Scientist: The target is gluconolactonase from Caulobacter: MFGDPLSLPVKPQAGDLWVAATMVTDDKLKLGLSRILLLGPDLQIKAALHTGDFGMVSGLAVNPRTGELNALDPFARNVTRIDAEGLRVPGQASLLPGRGLGSMVFLPDGGALAGEHLSGQAPPFTGEGRLVRFDADGRVTRFYRPEYHGGVMGFLGVTHLTVLSDGKTVAYVSETGHTVYRYDIEADAQLSPLYVRTDPPGMVFGIAATPNDDVLVSCGNEVRRVAQDGSVLRTYAVPEGRGWSFLRVTDDGAHFWAGDFFSGQLAKIALDSGELVASVKLDIPFGVTSIVEAKVA

The starting minibinder is: MDYEEIYELFEDIAIDHIENLFGDVLEEYIEILEEYLGDIPEFKELIEEAKELAKKGDKYNAYKTINKIAKIFYDNYYKPYLESQ

This is the structural model for those sequences.
């Protein structure tokens, strides 16, 4: 089946990485057989799981308390769950009927936030790009209506988000736009934007918070580190590529992963020095969309 | 006006957004938009703007201008057409 090396279940081990790596079968839509890979610390593929959906896994989140992986497919409007033993968890096909969730973060209270990802729609390019709050049991407790760009074709709504160290300030992007927004989930209030990309103008794609609440912002061919006052503190070089998009700060707070959507490259870069410390090119163009460290419960 | 064909064109443009922003298809879509809408005064200046931006390689702003065209089409032409069916 599609040349995958091993099937799940394979128990994740410390140092393993989950990677969203959809097998694109429709070259125009860039959609296909939604798939999650488990990589070892040597960046070799240890296992694969096909979710059974036609779509694209766009976001991964690991519950830090349980080790459970959540794989979000906003196109299939489904969330696949894999427990800490590598087994698919039955009985949860969708968090919300008819809604595509594309990104998720866990909160200090054990709950989660997810961003509604509005994909590829023809005019009117509308929908509610909400933030959805879940309790620790996975039940919806609240909806927020944050600002987003609202009218650019492609990916709309809240496509990527991160939560700052205060546990309440959400930084997020609407991928085909040019603004990093902020929202306060305790005050239920839109805040002033963190960053607007104007020099040169262009899209912002993925974001990740650093331990000191700077926000990394991917810009296609580089990553910018932005302070909470909106100033660009530095730029990180990435390998050759045009689609450097998703970002993840490592659990130790010392590095970040970046991925290039076009080529399927992954790069690990040191936050302090900007040194490229590891990389791999998966032979999965247009399918690699997220990475997260596995947690052993 | 061929409402359904123009709507389908914007559907194709939206689906191809990655190639429009990073690839080489954007100018072709603008030419097709001009064939359908270029003689309508409401769209003519926006289409010329999108063409010029795309020729300069400013794909992001060309794409944003196409998004304005799509919204005007939907609000002022397609939605009323659907309501009249």
């Amino acid at each position: 089946m599609f040349g995958d090396p091993l099937s799940l279940p394979v128990k994740p081990q410390a140092g393993d990485l989950w990677v969203a790596a959809t097998m694109v079968t429709d070259d125009k839509l860039k959609l296909g057989l939604s798939r999650i890979l488990l990589l070892g610390p040597d960046l070799q593929i240890k296992a694969a799981l096909h979710t059974g959906d036609f779509g694209m896994v766009s976001g991964l989140a690991v519950n830090p308390r349980t080790g459970e992986l959540n794989a979000l497919d906003p196109f299939a409007r489904n969330v696949t769950r894999i427990d800490a033993e590598g087994l698919r968890v039955p009985g949860q096909a969708s968090l919300l009927p008819g809604r595509g969730l594309g990104s998720m973060v866990f909160l200090p209270d054990g709950g989660a936030l997810a961003g509604e990802h509005l994909s590829g729609q023809a005019p009117p390019f509308t929908g509610e790009g909400r933030l959805v709050r879940f309790d620790a049991d996975g039940r919806v407790t609240r909806f927020y209506r944050p600002e987003y760009h609202g009218g650019v074709m492609g990916f709309l709504g809240v496509t990527h988000l991160t939560v700052l160290s205060d546990g309440k300030t959400v930084a997020y992007v609407s991928e085909t736009g040019h603004t990093v927004y902020r929202y306060d989930i305790e005050a239920d209030a839109q805040l002033s934007p963190l960053y607007v990309r104007t020099d040169p103008p262009g899209m912002v794609f993925g974001i990740a918070a650093t331990p000191n609440d700077d926000v990394l912002v991917s810009c296609g061919n580089e990553v910018r580190r932005v302070a909470q006052d909106g100033s660009v503190l530095r730029t990180y070089a990435v390998p050759e590529g045009r689609g450097w998009s998703f970002l993840r700060v490592t659990d130790d707070g010392a590095h970040f992963w970046a991925g290039d959507f076009f080529s399927g490259q992954l790069a690990k870069i040191a936050l302090d020095s900007g040194e490229l410390v590891a990389s791999v090119k998966l032979d999965i163009p247009f399918g690699v969309t997220s990475i997260v460290e596995a947690k052993v419960a | 006006m061929d409402y359904e064909e123009i709507y389908e064109l914007f559907e194709d443009i939206a689906i191809d957004h990655i190639e429009n922003l990073f690839g080489d298809v954007l100018e072709e879509y603008i030419e097709i938009l001009e064939e359908y809408l270029g003689d309508i005064p409401e769209f003519k200046e926006l289409i010329e703007e999108a063409k010029e931006l795309a020729k300069k390689g400013d794909k992001y702003n060309a794409y944003k201008t196409i998004n304005k065209i799509a919204k005007i089409f939907y609000d002022n032409y397609y939605k009323p057409y659907l309501e009249s069916q």

Colleague: All structures and outcomes here are computed predictions, untested by experiment.

Scientist: In which direction does swapping the binder's tyrosine 60 to tryptophan push binding?

Colleague: Nowhere much; predicted binding stays put. On helix 4, Tyr60 hydrogen-bonds to target His178 and rests against it and Gly202. The larger tryptophan touches target Val152, Thr176, Gly177, His178 and Met203, bonding instead to Thr176's backbone. The trade seems even, and the starting design remains the running best.

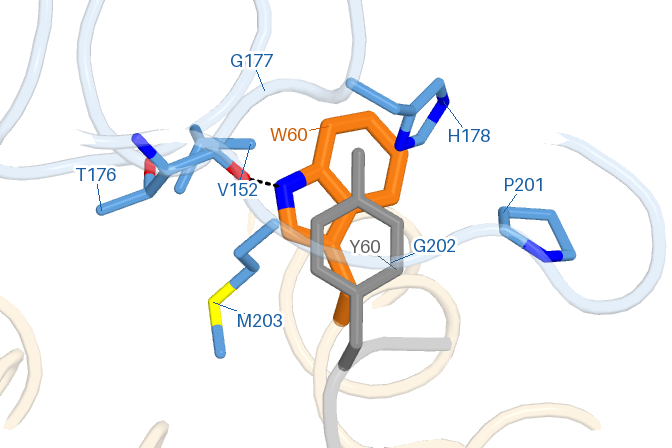
Tyrosine 60 (gray) to tryptophan (orange), with target residues in blue, including Thr176 and His178. Here and below, any dashes link polar atoms that lie close in one sampled model; the text counts only contacts that most of the models share.

Scientist: What is your best estimate for tyrosine 7 to phenylalanine with asparagine 67 to tyrosine?

Colleague: Binding weakens, by this estimate. Binder Tyr7, on helix 1, hydrogen-bonds to the target backbone at Pro123, as Asn67, on helix 4, does at Met153. Phenylalanine lacks the necessary hydroxyl and tyrosine is much bulkier than asparagine, so either bond might suffer, but the variant cannot be placed reliably.

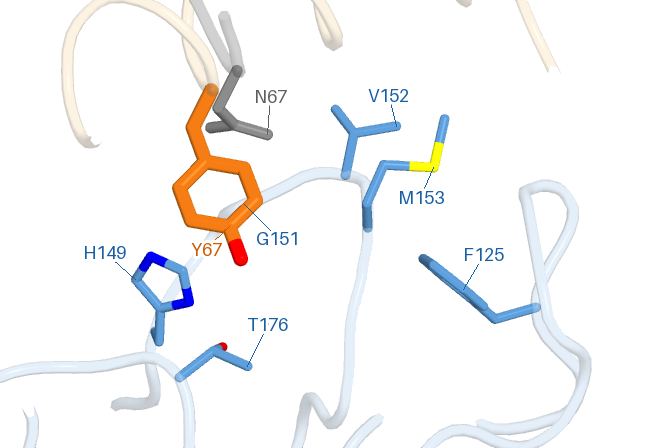
Asparagine 67 to tyrosine, near target Gly151, Val152 and Met153.

Scientist: Estimate whether glutamate 11 to lysine plus aspartate 16 to alanine improves, impairs or maintains binding.

Colleague: It likely impairs it, the prediction says. On helix 1, Glu11 leans on target Ala122, while Asp16 has no lasting partner. The swaps make the binder less negative, but with its new position uncertain, the contacts don't explain the decline.

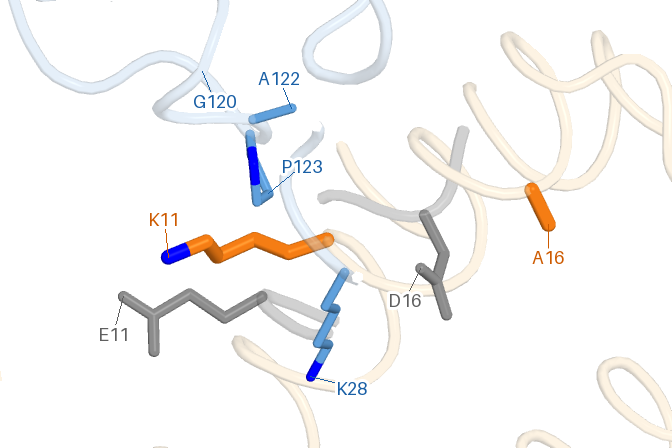
Glutamate 11 to lysine and aspartate 16 to alanine, with target Lys28 and Ala122.

Scientist: Could alanine 70 to arginine cost the binder some grip?

Colleague: Yes, the modelled grip loosens. Ala70, on helix 4, sets its methyl against target Phe125. No dependable arrangement emerges with arginine, whose long, charged side chain may fit poorly in that nonpolar spot.

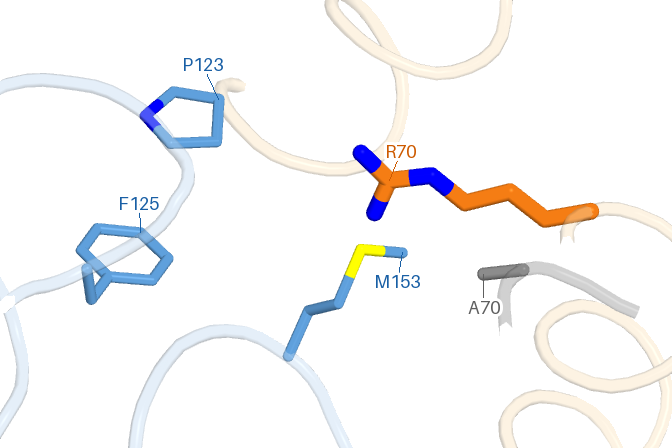
Alanine 70 to arginine, beside target Pro123, Phe125 and Met153.

Scientist: Which way does tyrosine 60 to arginine push binding?

Colleague: Downward, as computed, and the binder's placement becomes unclear. Tyrosine and tryptophan both lay an aromatic ring against target His178, which a flexible, charged chain probably imitates poorly.

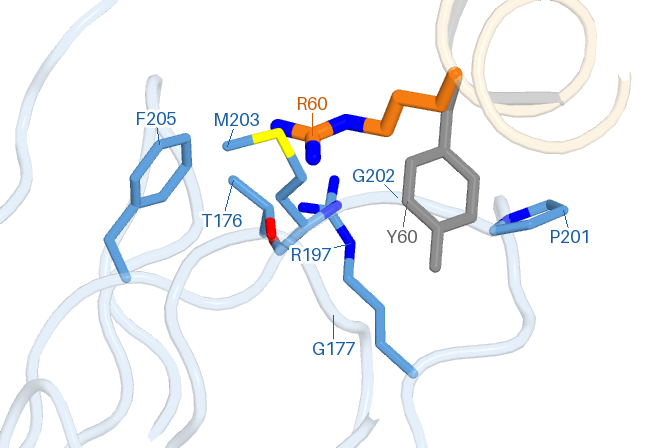
Tyrosine 60 to arginine, overlaid on the earlier pose, near target Thr176, Arg197 and Gly202.

Scientist: Would you estimate that alanine 14 to tyrosine strengthens, weakens or preserves binding?

Colleague: Weakens, by this prediction. Ala14, on helix 1, nestles against target Met153. A large ring may crowd that close approach, though there is no trustworthy structure to confirm it.

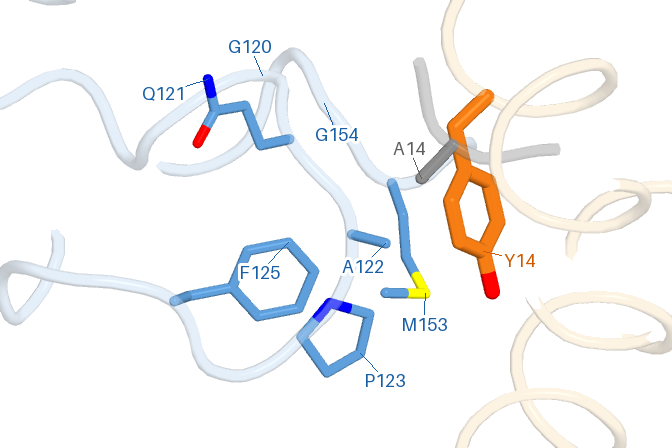
Alanine 14 to tyrosine, among target Gly120, Ala122 and Met153.

Scientist: Does glutamate 11 to arginine improve, impair or maintain binding?

Colleague: It is expected to roughly maintain it. Where glutamate rests on target Ala122, arginine only grazes Ala122 and Leu29. Binder Asn67 also loses target Val152, and binder Tyr74 loses target Pro124. Tolerating this charge reversal suggests that position 11 is peripheral. The running best is still the starting design.

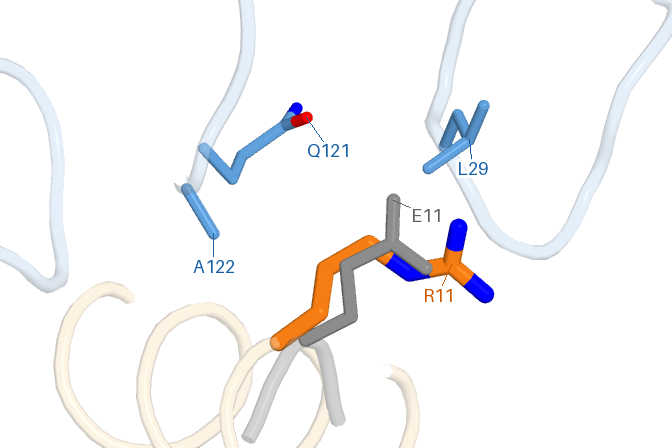
Glutamate 11 to arginine, with the old binder overlaid on the new pose, near target Leu29 and Ala122.

Scientist: Could aspartate 16 to asparagine, together with tyrosine 60 to tryptophan, loosen the grip?

Colleague: No, the predicted grip tightens, and both swaps enter the running best. Unlike aspartate, asparagine has a side chain that donates hydrogen bonds, and Asn16 bonds to the backbone of target Lys28. Trp60 spreads across target Val152, Thr176, His178 and Pro201 through Met203.

Elsewhere, binder His17 gains a hydrogen bond to target Glu175 and contact with Thr176 and Met203, while binder Glu11, Ile15 and Asn67 let go of target Ala122, Lys28 and Gly151, respectively. Since Trp60 alone changes little, Asn16 probably matters, either by itself or in combination.

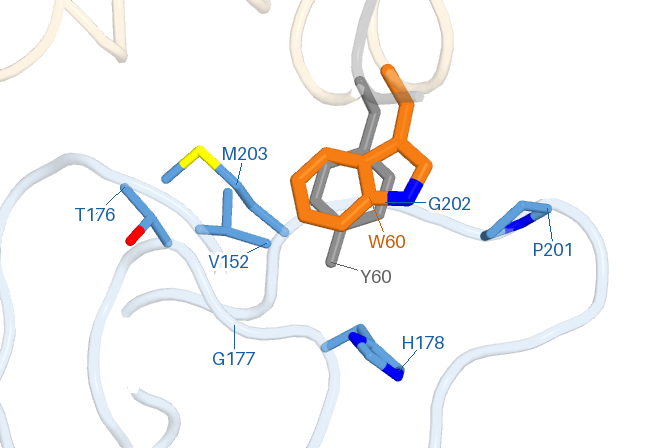
Tyrosine 60 to tryptophan, with target Val152, His178 and Pro201.

Scientist: In which direction do asparagine 16 to tryptophan and tyrosine 74 to serine push binding?

Colleague: Sharply downward in the prediction, with no reliable placement. Tryptophan removes the amide that bonds to target Lys28, and serine removes the helix 4 ring lying against target Pro123 and Pro124. Aromatic rings pair well with prolines, so either loss could matter; this round cannot separate them.

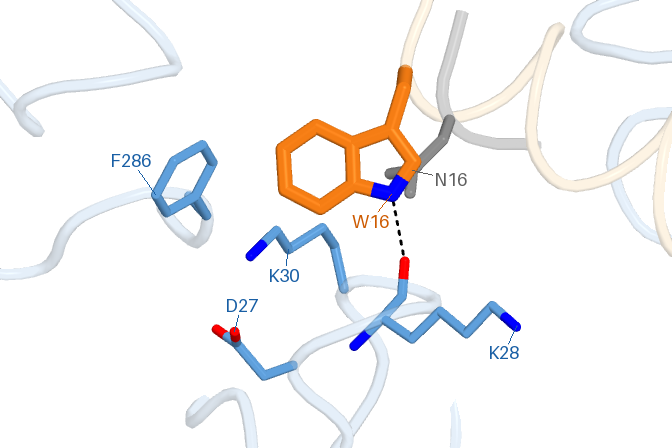
Asparagine 16 to tryptophan, near target Lys28, Lys30 and Phe286.

Scientist: Could you give me your best estimate for isoleucine 15 to tryptophan?

Colleague: It strengthens binding, by this estimate, and joins the running best. Ile15, on helix 1, touches target Leu29 and Gly120. Tryptophan keeps those, reaches Leu31, Phe75, Ser119 and Phe155, and hydrogen-bonds to Leu29's backbone. Its broad ring and NH group seem to suit this largely hydrophobic patch of loops. The gain comes despite binder Phe22 losing target Phe205 and Arg242, and binder Trp60 losing target Met203.

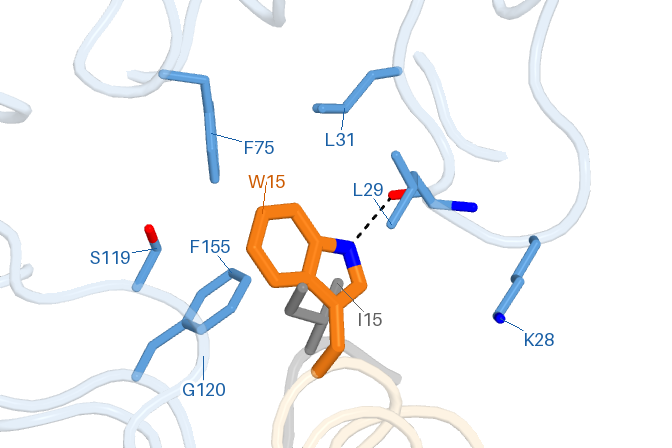
Isoleucine 15 to tryptophan, among target Leu29, Leu31, Phe75 and Phe155.

Scientist: Estimate whether phenylalanine 22 to alanine improves, impairs or maintains binding.

Colleague: It is predicted to impair it severely. Phe22, on helix 1, lies against target Met203, Cys219, Gly220 and Phe262. A methyl presumably leaves most of that space empty, and the variant finds no convincing fit.

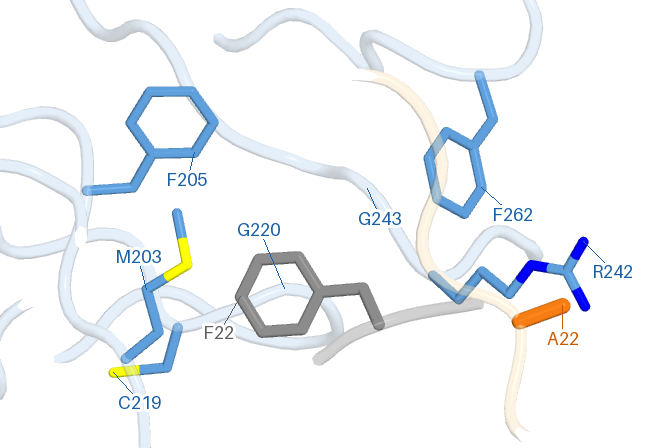
Phenylalanine 22 to alanine, overlaid on the earlier pose, with target Met203, Cys219 and Phe262.

Scientist: Could asparagine 67 to threonine with tyrosine 74 to tryptophan cost some grip?

Colleague: No, the computed grip tightens, and the running best takes both. Like asparagine, Thr67 touches target Val152 and Met153 and bonds to Met153's backbone. Trp74 covers target Pro123 and Pro124, as tyrosine does. Meanwhile, binder Phe22 gains target Phe205 and Gly243, binder Trp60 picks up target Val152, and binder His17 loses target Gly154 and Met203. Threonine's methyl or the wider ring may seat the helix better, but the contacts don't settle why, and neither swap can be credited alone.

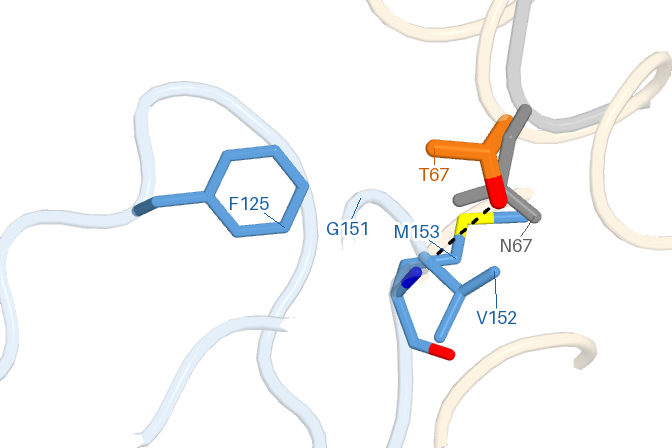
Asparagine 67 to threonine, beside target Val152 and Met153.

Scientist: Where does isoleucine 18 to proline push binding?

Colleague: Far downward, as modelled. Ile18 sits in a hydrophobic cluster of target Met203, Phe205, Phe261 and Phe262. Proline has less reach and lacks the backbone NH that a helix needs, so it may both vacate the cluster and distort helix 1. The resulting complex is too uncertain to tell.

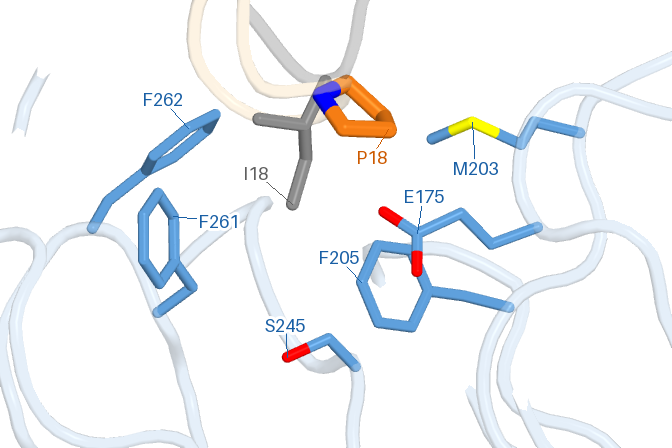
Isoleucine 18 to proline, overlaid on the earlier pose, near target Phe205, Phe261 and Phe262.

Scientist: By your best estimate, does histidine 17 to methionine with tyrosine 63 to alanine strengthen, weaken or preserve binding?

Colleague: Weakens, by this estimate. His17, on helix 1, touches target Phe155, Glu175 and Thr176 and hydrogen-bonds to Glu175; methionine meets Val152, Met153 and Thr176 without that bond. Tyr63, on helix 4, touches target Val152, Met153 and Thr176 and bonds to Met153's backbone; alanine keeps only Val152.

Binder Trp15 and Glu19 also lose target Phe155 and Phe286, respectively, while binder Ile18 trades target Phe261 for Phe155 and binder Ala14 gains target Ala122. The missing hydrogen bonds are a plausible cause, though either swap could be responsible.

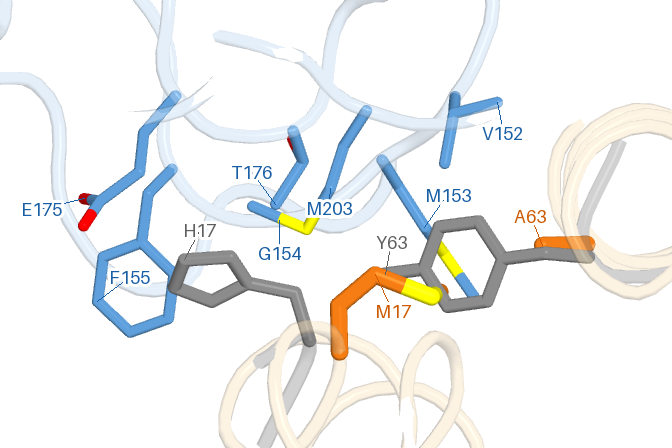
Histidine 17 to methionine and tyrosine 63 to alanine, with target Met153, Glu175 and Thr176.

Scientist: Which design comes out best overall?

Colleague: The one carrying Trp15, Asn16, Trp60, Thr67 and Trp74. It is predicted to bind far better than the start, with a confidently modelled interface.

Its sequence is: MDYEEIYELFEDIAWNHIENLFGDVLEEYIEILEEYLGDIPEFKELIEEAKELAKKGDKWNAYKTITKIAKIFWDNYYKPYLESQ

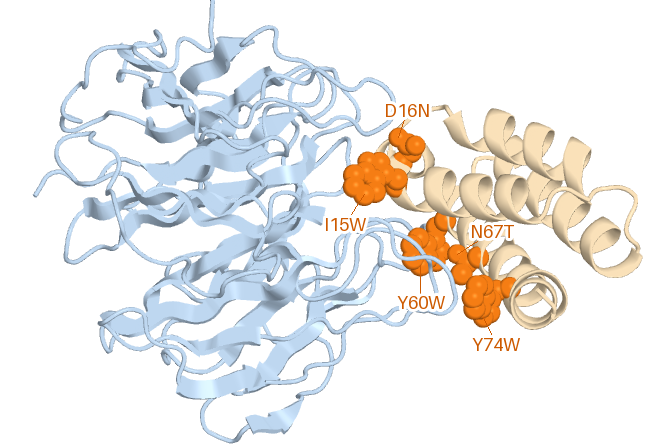
The final complex, with the target pale blue, the binder pale orange and the changed side chains as orange spheres.

Scientist: So what does this target want from a binder?

Colleague: The predictions favor hydrophobic side chains against its loops, supported by hydrogen bonds, mostly to its backbone. On binder helix 1, that means tryptophan at 15 for the patch around target Leu29, and Ile18 and Phe22 for the cluster around target Met203 and Phe262. Binder Tyr7, Asn16 and His17 offer hydrogen bonds, although Asn16's is not seen in the final complex, and Asp12 forms a salt bridge with target Lys28.

On helix 4, they favor aromatic rings at 60, 63 and 74, and a compact polar residue at 67 for the backbone of target Met153. The evidence for 7, 16, 17, 63, 67 and 74 comes only from paired swaps, so it is less certain.

They argue against bulky replacements for Ala14 and Ala70, arginine at 60 and, most strongly, proline at 18, alanine at 22, or tryptophan at 16 combined with serine at 74.